The target is a phage XkdN-like protein from Clostridium, and the sequence used here may cover just one domain of it. Its binding site is mostly helical, a stretch of hydrophobic side chains bordered by polar and charged ones.

Target sequence: MGRLYDIAGRLDNSKPEVKIDEEHIFKINTSKAVGLKIDDIHKDDKLGDFEKIDTVIKVALGPEAFDYIESLDLTIPNYTTIINTIMAALGDTSLEEVEEAAKDQNKKK

Starting binder, an 87-residue minibinder: NGMSLSEWARNILLQSRLVLFFIRIKERLPEASYRDFFRVYRMVADAYSDVMTDEEVLEFLRDNPELMLRLVREYIRRERRRRGRGQ

This is the structural model for those sequences.
Amino acid sequence: MGRLYDIAGRLDNSKPEVKIDEEHIFKINTSKAVGLKIDDIHKDDKLGDFEKIDTVIKVALGPEAFDYIESLDLTIPNYTTIINTIMAALGDTSLEEVEEAAKDQNKKK
Amino acid sequence: NGMSLSEWARNILLQSRLVLFFIRIKERLPEASYRDFFRVYRMVADAYSDVMTDEEVLEFLRDNPELMLRLVREYIRRERRRRGRGQ
Repeated sequence: MGRLYDIAGRLDNSKPEVKIDEEHIFKINTSKAVGLKIDDIHKDDKLGDFEKIDTVIKVALGPEAFDYIESLDLTIPNYTTIINTIMAALGDTSLEEVEEAAKDQNKKK
Repeated sequence: NGMSLSEWARNILLQSRLVLFFIRIKERLPEASYRDFFRVYRMVADAYSDVMTDEEVLEFLRDNPELMLRLVREYIRRERRRRGRGQ
């Protein structure tokens, strides 16, 4: 009789969510595969910087979320918040932690 | 504030690359916060700003993760001593 290792209760597969507004809540893909895809996006020299940003959003939030976000014509600070939310979800931490951690990075020349 | 759209895009992409790097090495130094990693990265980048771009520093540290971990451990050790003296 084969041994069963039952780890179902130890695998937390619930995905974090980002709420854009009361009617639009999207799951954030935080899988290992998504992390690897984002690494590949950064290495892709054929993509301009804005294309990379768009592609990160598409990969992490999905095409439906991306299309909705694009329809809102959001400001630069709003896009910063969205990217930081994706990064917080990937790092399993709060948005506030990512924002605080990145402060010194934003102090440029 | 004085940052062009191109500079913003470059900065947010760099920030995203940094978080992905830190996710990979944080398991080997669980006492370190993301803030600790960002601060050490910024210290290295500033120290070599005359010879390397921010992106080149990231690639250097990604190629030398043991060095990055050693620098973060030292930073944490120094921060603990500083806070112990800040009476």

All structures and binding outcomes here are computed, not measured.

At the start, the binder's first helix lays Leu5, Trp8, Ala9, Ile12 and Leu13 against a target surface that includes Phe50, Ile53, Ile76 and Ile83, then continues past target His42 and Met87. Its second helix meets the target from Gly91 to Lys108, and its third contributes salt bridges. Each round mutates the running best, initially this design, and is compared with it.

Round 1 makes the mutation Arg17Gln in the first helix. Predicted affinity for the target is about the same as that of the running best. Glutamine rests against target His42 as arginine does, so this contact does not seem to need a positive charge. With nothing gained, Arg17 stays.

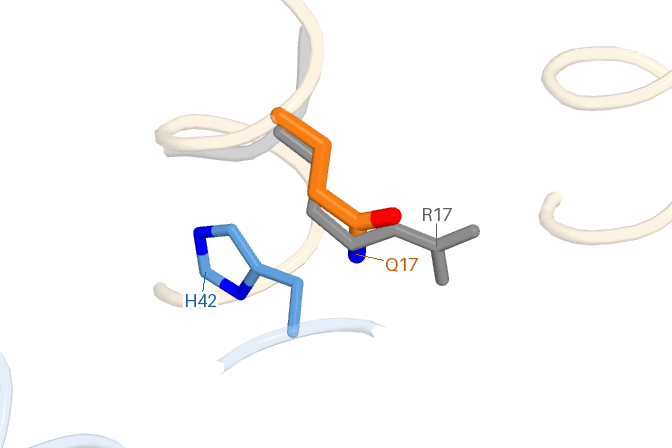
Arg17Gln beside target His42, with the old side chain in gray, the new one in orange and the target in blue. Throughout, dashed lines are the polar contacts of just the one model drawn; the text goes by what most predictions agree on, which may be fewer bonds.

Round 2 tests Asp54Tyr in the third helix, and the complex is predicted to form less readily. Aspartate makes a salt bridge with target Lys108, which the uncharged tyrosine only grazes. Binder Leu18, Arg35 and Phe38 also lose contact with target Gln105, Ala101 and Ala102, respectively. The charge pair may help hold this end of the site in place, and Asp54 is kept.

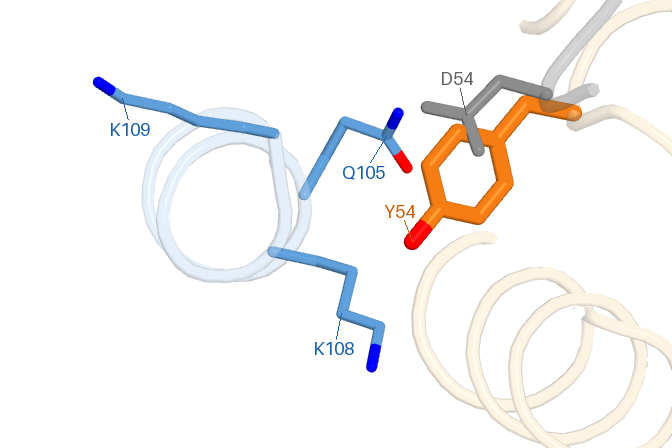
Asp54Tyr with target Gln105, Lys108 and Lys109.

Round 3 pairs Leu14Met with Ser16Gly in the first helix. In the model, this variant seems to bind less strongly than the running best. Leu14 brushes target Gln105, while methionine finds no stable partner. Ser16 hydrogen-bonds to target His42 and touches Met87, whereas glycine loses the bond and most of that contact. Glycine also tends to destabilize helices, but the two effects cannot be separated, and both mutations are dropped.

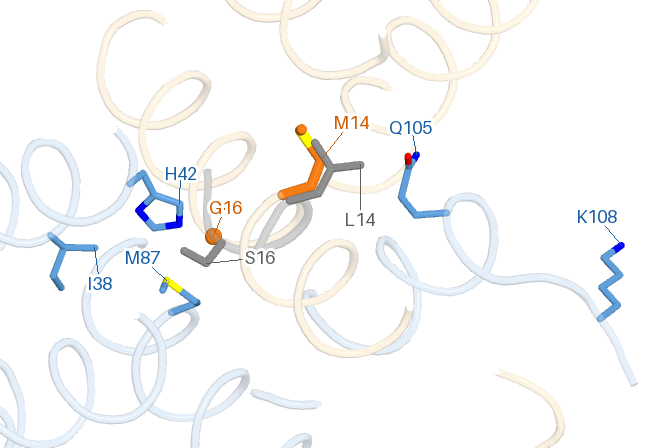
Leu14Met and Ser16Gly with target Ile38, His42, Met87, Gln105 and Lys108.

In round 4, Ile12Val appears detrimental to predicted binding. From the first helix, isoleucine reaches target Ile53, Thr80 and Ile83. Valine, one carbon smaller, keeps Thr80 and Ile83 but falls short of Ile53, and binder Phe38 parts from target Ala102. A less filled hydrophobic patch is a plausible cost in this design, so Ile12 remains.

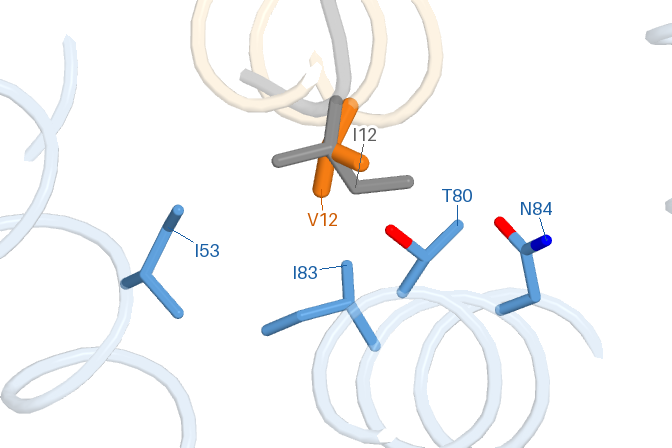
Ile12Val with target Ile53, Thr80, Ile83 and Asn84.

Round 5 brings Arg39Tyr and Arg42Tyr to the second helix. Bearing both, the binder is expected to bind the target less strongly. Arg39 forms a salt bridge with target Asp104, and its replacement makes no lasting contact. Position 42 shifts from target Asp104 to Gln105, while binder Leu18 and Phe38 lose their hold on that glutamine and Phe38 also leaves target Ala102. Neither mutation is carried forward.

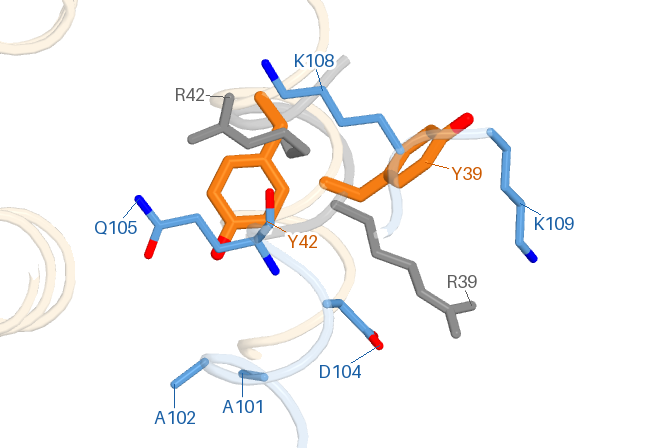
Arg39Tyr and Arg42Tyr with target Ala101, Ala102, Asp104, Gln105, Lys108 and Lys109.

Round 6 takes Arg42Tyr alone, and computed affinity decreases relative to the running best. Locally the change looks attractive, since it removes a positive charge near target Lys108 and adds a hydrogen bond to target Gln105. Yet binder Leu18, Arg35 and Phe38 come away from target Gln105, Ala101 and Ala102, respectively. The ring may gain its contacts at the expense of its neighbors. Arg42 stays.

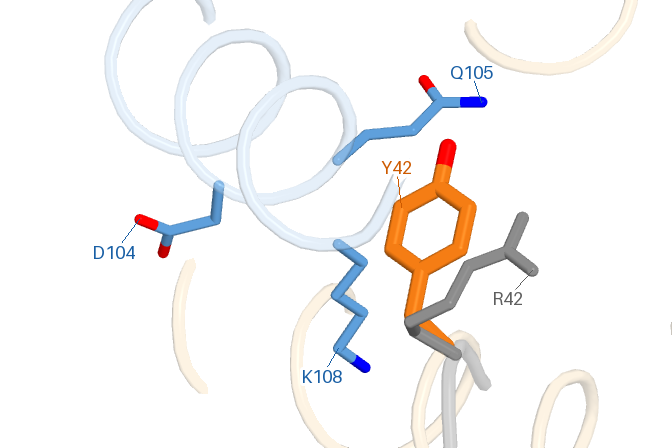
Arg42Tyr with target Asp104, Gln105 and Lys108.

Upon Ala9Val in round 7, the modelled complex forms far less readily. Alanine sits on the first helix against target Phe50. Valine touches target Asp49 and Ile53 as well, but the adjacent binder Trp8 loses Phe50. The branched side chain probably crowds a spot where a methyl group leaves room for the tryptophan, and Ala9 is retained.

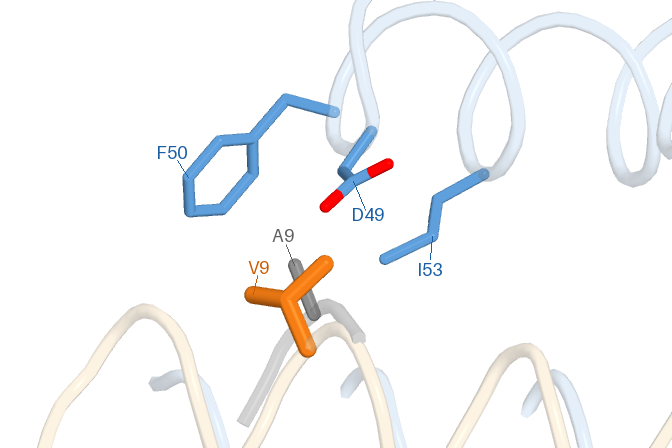
Ala9Val with target Asp49, Phe50 and Ile53.

Round 8 introduces Phe38Leu in the second helix. By prediction, the variant binds less strongly than the running best. The phenyl ring covers target Ala101, Ala102 and Gln105, whereas leucine scarcely reaches Ala101. Binder Gln15 and Leu18 lose contacts nearby, and binder Tyr34 loses its hydrogen bond to the target Gly91 backbone. New contacts from binder Trp8 and Val19 apparently do not compensate. This surface seems to suit a broad ring, and the mutation is dropped.

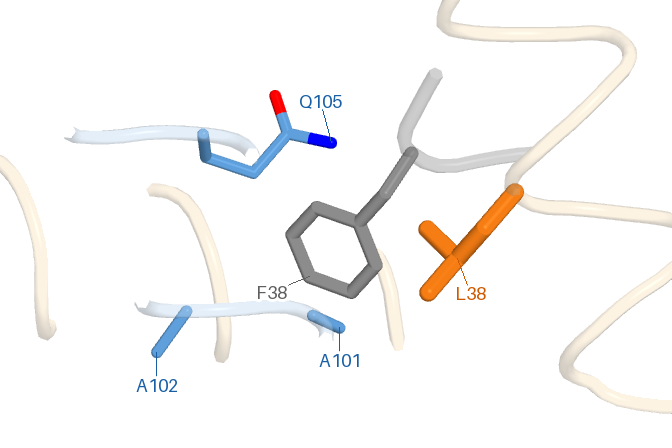
Phe38Leu with target Ala101, Ala102 and Gln105.

In round 9, Leu14Glu appears highly detrimental to computed binding. Both side chains only skim target Gln105, and elsewhere binder Phe38 loses target Ala102. These contacts do not explain so large an effect. Leu14 is kept.

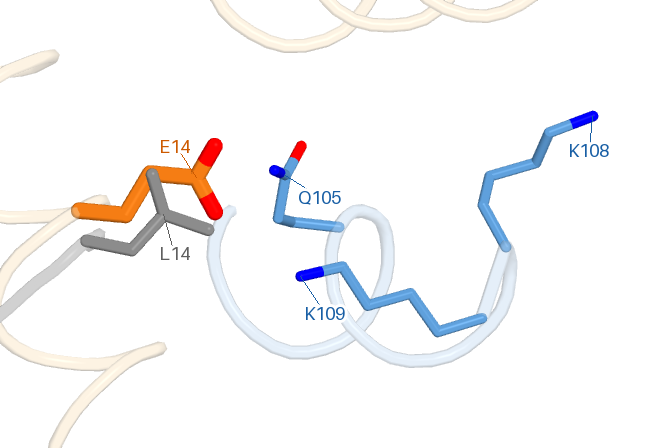
Leu14Glu with target Gln105, Lys108 and Lys109.

Bearing Ser16Lys in round 10, the binder is predicted to bind much less strongly. Lysine gives up the serine's hydrogen bond to target His42 and extends among target Ile38, Val56 and Met87, bonding to the Ile38 backbone. Binder Leu13 loses target His42, and binder Phe38 loses target Ala102. The likely penalty is a charge placed in nonpolar surroundings without a salt bridge. The starting design remains the running best.

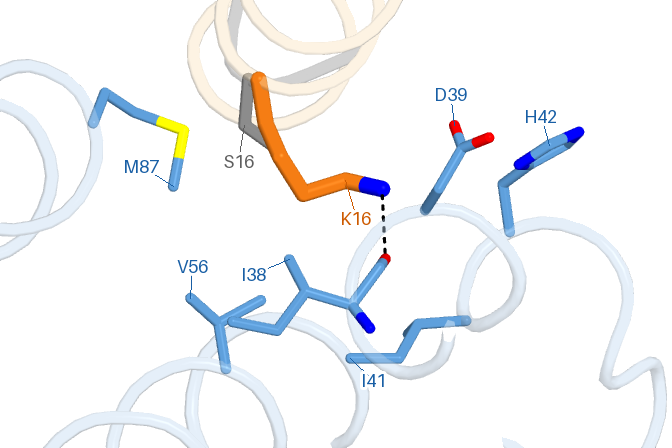
Ser16Lys with target Ile38, Asp39, Ile41, His42, Val56 and Met87.

Round 11 combines Tyr34Phe and Phe38Tyr in the second helix. Predicted affinity increases over the running best. Without its hydroxyl, residue 34 releases the target Gly91 backbone and lies along target Thr93, Glu97, Val98 and Ala101. Residue 38 keeps its ring on target Ala101 and now hydrogen-bonds to Asp104 and Gln105. Binder Met3 and Asn11 also engage target Asn106, and binder Trp8 reaches target Ile83, though Leu18 and Arg35 of the binder lose contacts. Neither mutation can be credited alone, and the pair enters the running best.

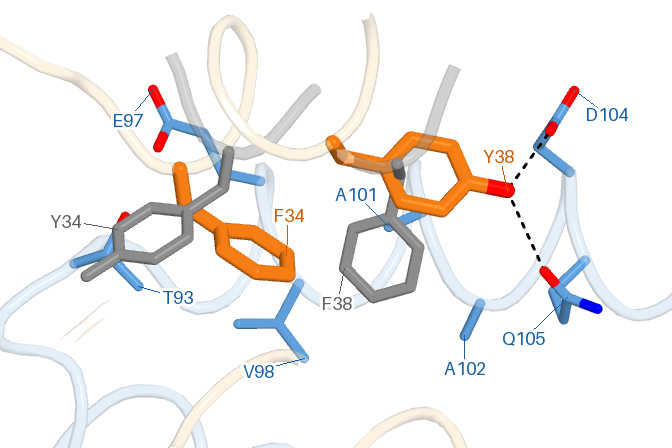
Tyr34Phe and Phe38Tyr with target Thr93, Glu97, Val98, Ala101, Ala102, Asp104 and Gln105.

Upon Ile23Val in round 12, the complex is expected to form about as readily as with the new running best. Isoleucine, late in the first helix, leans on target Leu90 and Gly91, and valine hardly meets them. That contact therefore seems to contribute little. Ile23 stays.

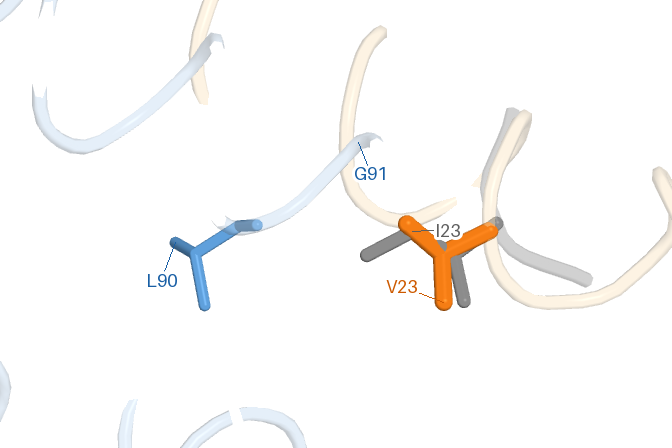
Ile23Val with target Leu90 and Gly91.

Round 13 tests Ala9Ile, and the modelled variant seems to bind less strongly than the running best. Like valine, isoleucine adds target Asp49 and Ile53 to the alanine's contact with Phe50. Binder Trp8 now loses target Phe50, Ile53 and Tyr79, although binder Ile12, Ser16 and Leu20 gain contacts. Both branched replacements disturb the tryptophan, which supports the idea that position 9 needs to be small. Alanine is kept.

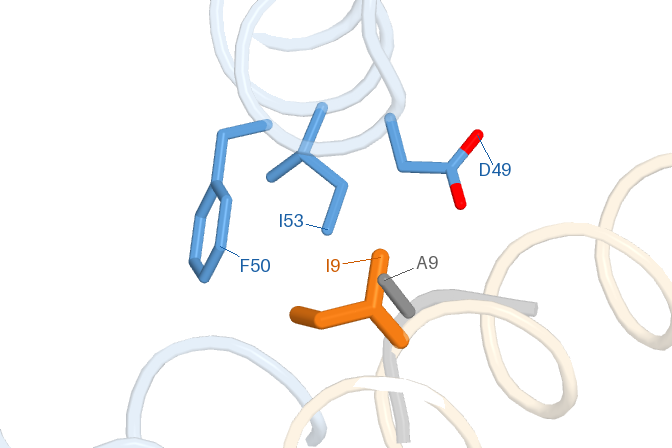
Ala9Ile with target Asp49, Phe50 and Ile53.

In round 14, Leu13Tyr together with Leu20Pro appears severely detrimental to predicted binding. In the running best, Leu13 lies against target His42, Asp49, Lys52 and Ile53, and Leu20 against target Ile38 and Asp39. The variant cannot be placed reliably on the target, so its contacts are unknown. Proline may break the first helix and tyrosine may be too bulky, but neither explanation is isolated. Both mutations are discarded.

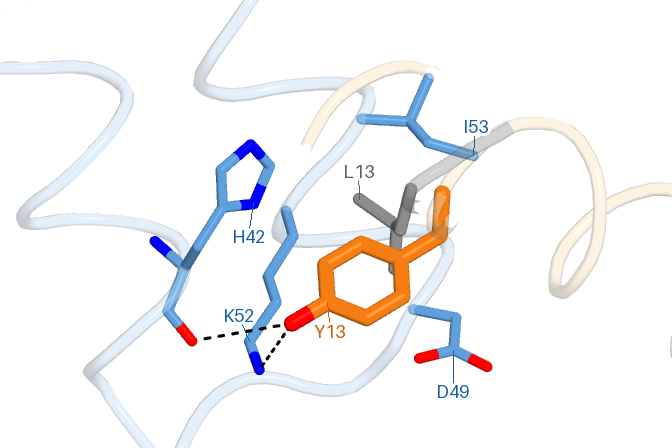
Leu13Tyr with target His42, Asp49, Lys52 and Ile53.

With Ser16Leu in round 15, the binder is computed to bind the target more strongly. Leucine trades the hydrogen bond to target His42 for hydrophobic contact with target Val56 and Met87. Binder Gln15 gains a hydrogen bond to the target Ala102 backbone, and binder Ala9 meets target Asp49. Lysine reaches the same pocket in round 10 with the opposite result, suggesting that the space favors nonpolar bulk. Leu16 joins the running best.

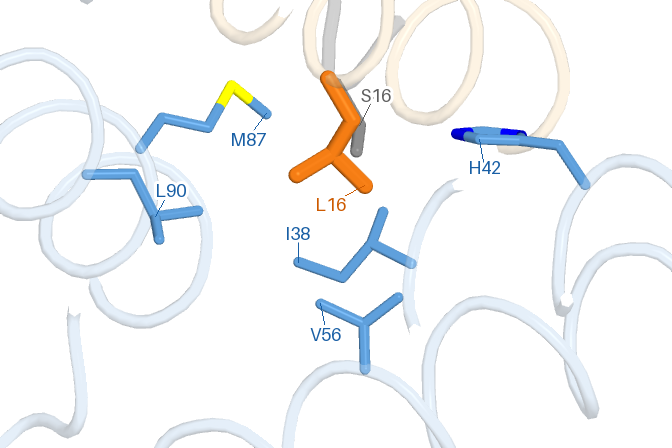
Ser16Leu with target Ile38, His42, Val56, Met87 and Leu90.

Round 16 repeats Ile12Val on the updated design, and predicted affinity is roughly maintained. Isoleucine here touches target Ile53, Ile83 and Met87. Valine loses Met87, and binder Ala9 slips off target Asp49. Unlike in round 4, however, valine still reaches target Ile53, and binder Leu16 now covers Met87, which may be why the same mutation is tolerated. It brings no gain, so Ile12 remains.

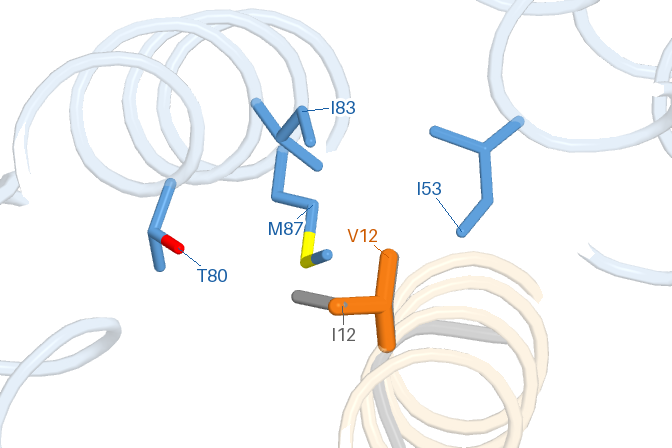
Ile12Val with target Ile53, Thr80, Ile83 and Met87.

Round 17 makes Leu13Asn in the first helix and Ser33Asn in a loop. The complex is predicted to form less readily. Asn13 hydrogen-bonds to target His42 and the Asp49 backbone but abandons the leucine's contacts with Lys52 and Ile53. Asn33 bonds to target Glu97, which serine only brushes, while binder Phe34 loses that residue. Other contacts shift in both directions. The added hydrogen bonds apparently fail to repay the lost packing, though each mutation's share is unknown. Neither is kept.

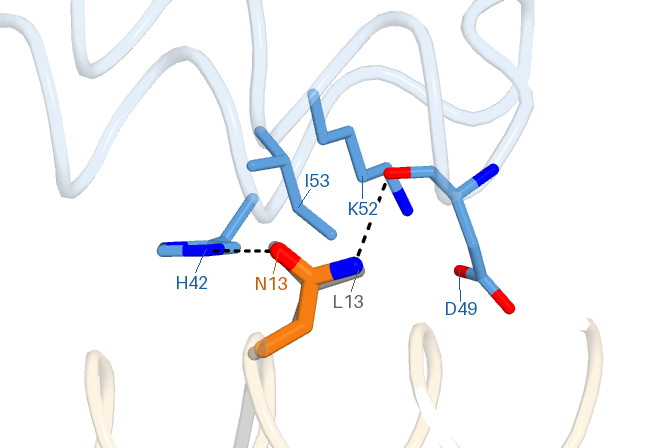
Leu13Asn with target His42, Asp49, Lys52 and Ile53.

In round 18, Gln15Asn with Leu16Thr appears strongly detrimental to modelled binding. From the first helix, Gln15 touches target Met87, Ala101 and Ala102 and hydrogen-bonds to the backbone of Val98 and Ala102. The shorter asparagine makes only glancing contact with target Ala102 and Gln105. Thr16 touches target His42 and Met87 but misses Val56, which leucine reaches. Shortening both neighbors probably leaves the middle of the interface underfilled, and the pair is dropped.

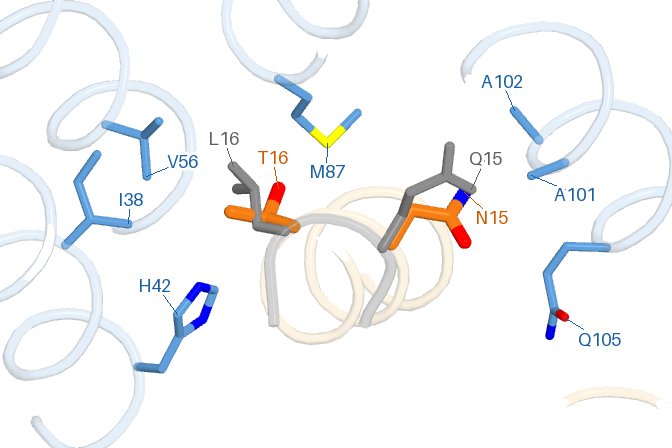
Gln15Asn and Leu16Thr with target Ile38, His42, Val56, Met87, Ala101, Ala102 and Gln105.

Round 19 tests Gln15Met, and the variant is predicted to bind more strongly than the running best. Methionine keeps the contacts with target Met87, Ala101 and Ala102 while giving up the glutamine's hydrogen bonds to the target backbone, and binder Ala9 loses target Asp49. A nonpolar side chain of similar length plausibly suits these nonpolar partners, since it costs less than an amide to remove from water. Met15 is adopted.

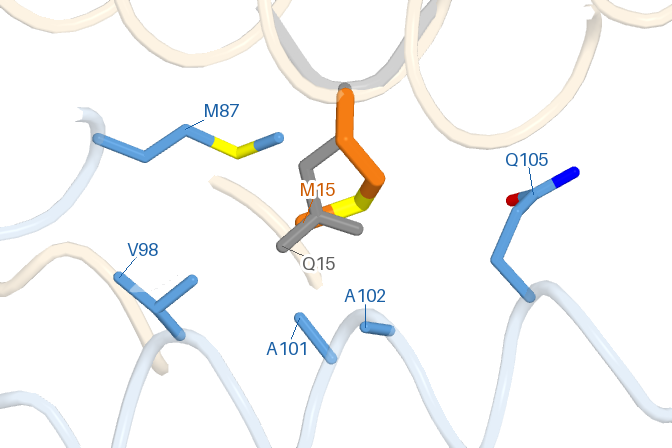
Gln15Met with target Met87, Val98, Ala101, Ala102 and Gln105.

The best design overall carries Gln15Met, Ser16Leu, Tyr34Phe and Phe38Tyr. It is predicted to bind far better than the starting design, and its interface is modelled with confidence.

Final sequence: NGMSLSEWARNILLMLRLVLFFIRIKERLPEASFRDFYRVYRMVADAYSDVMTDEEVLEFLRDNPELMLRLVREYIRRERRRRGRGQ

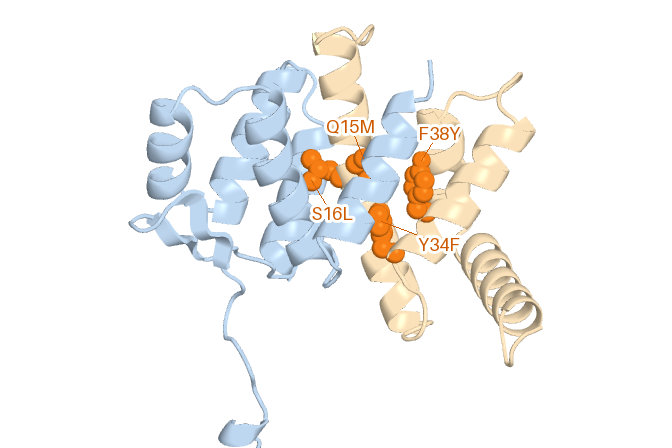
The whole final complex, with the target in pale blue, the binder in pale orange and the side chains that differ from the start as orange spheres.

Against this target, the predictions favor a binder whose first helix presents a closely fitted hydrophobic face. Binder Trp8 lies among target Phe50, Ile53, Ile76, Tyr79 and Ile83, with a small alanine at position 9 leaving it room and Ile12 and Leu13 covering target Ile53. In the middle of that helix, nonpolar side chains with enough reach are preferred: methionine at 15 against target Met87, Ala101 and Ala102, and leucine at 16 against target Val56 and Met87. Binder positions 17 and 23 tolerate the modest changes tried.

On the second helix, the predictions favor aromatic rings, best as the pair Phe34 and Tyr38, with the tyrosine hydrogen-bonding to target Asp104 and Gln105. Around this core, binder Lys26, Arg35 and Arg62 form salt bridges with acidic target residues, though their contributions are untested.

The predictions disfavor branched side chains at binder position 9, glutamate at 14, lysine at 16, leucine at 38, and tyrosine in place of Arg42 or Asp54. Combinations that put glycine or proline in the first helix, or short polar residues at 13, 15 and 16, also fare poorly. A new contact or hydrogen bond is no assurance of better predicted binding, particularly when the neighboring side chains lose their own hold on the target.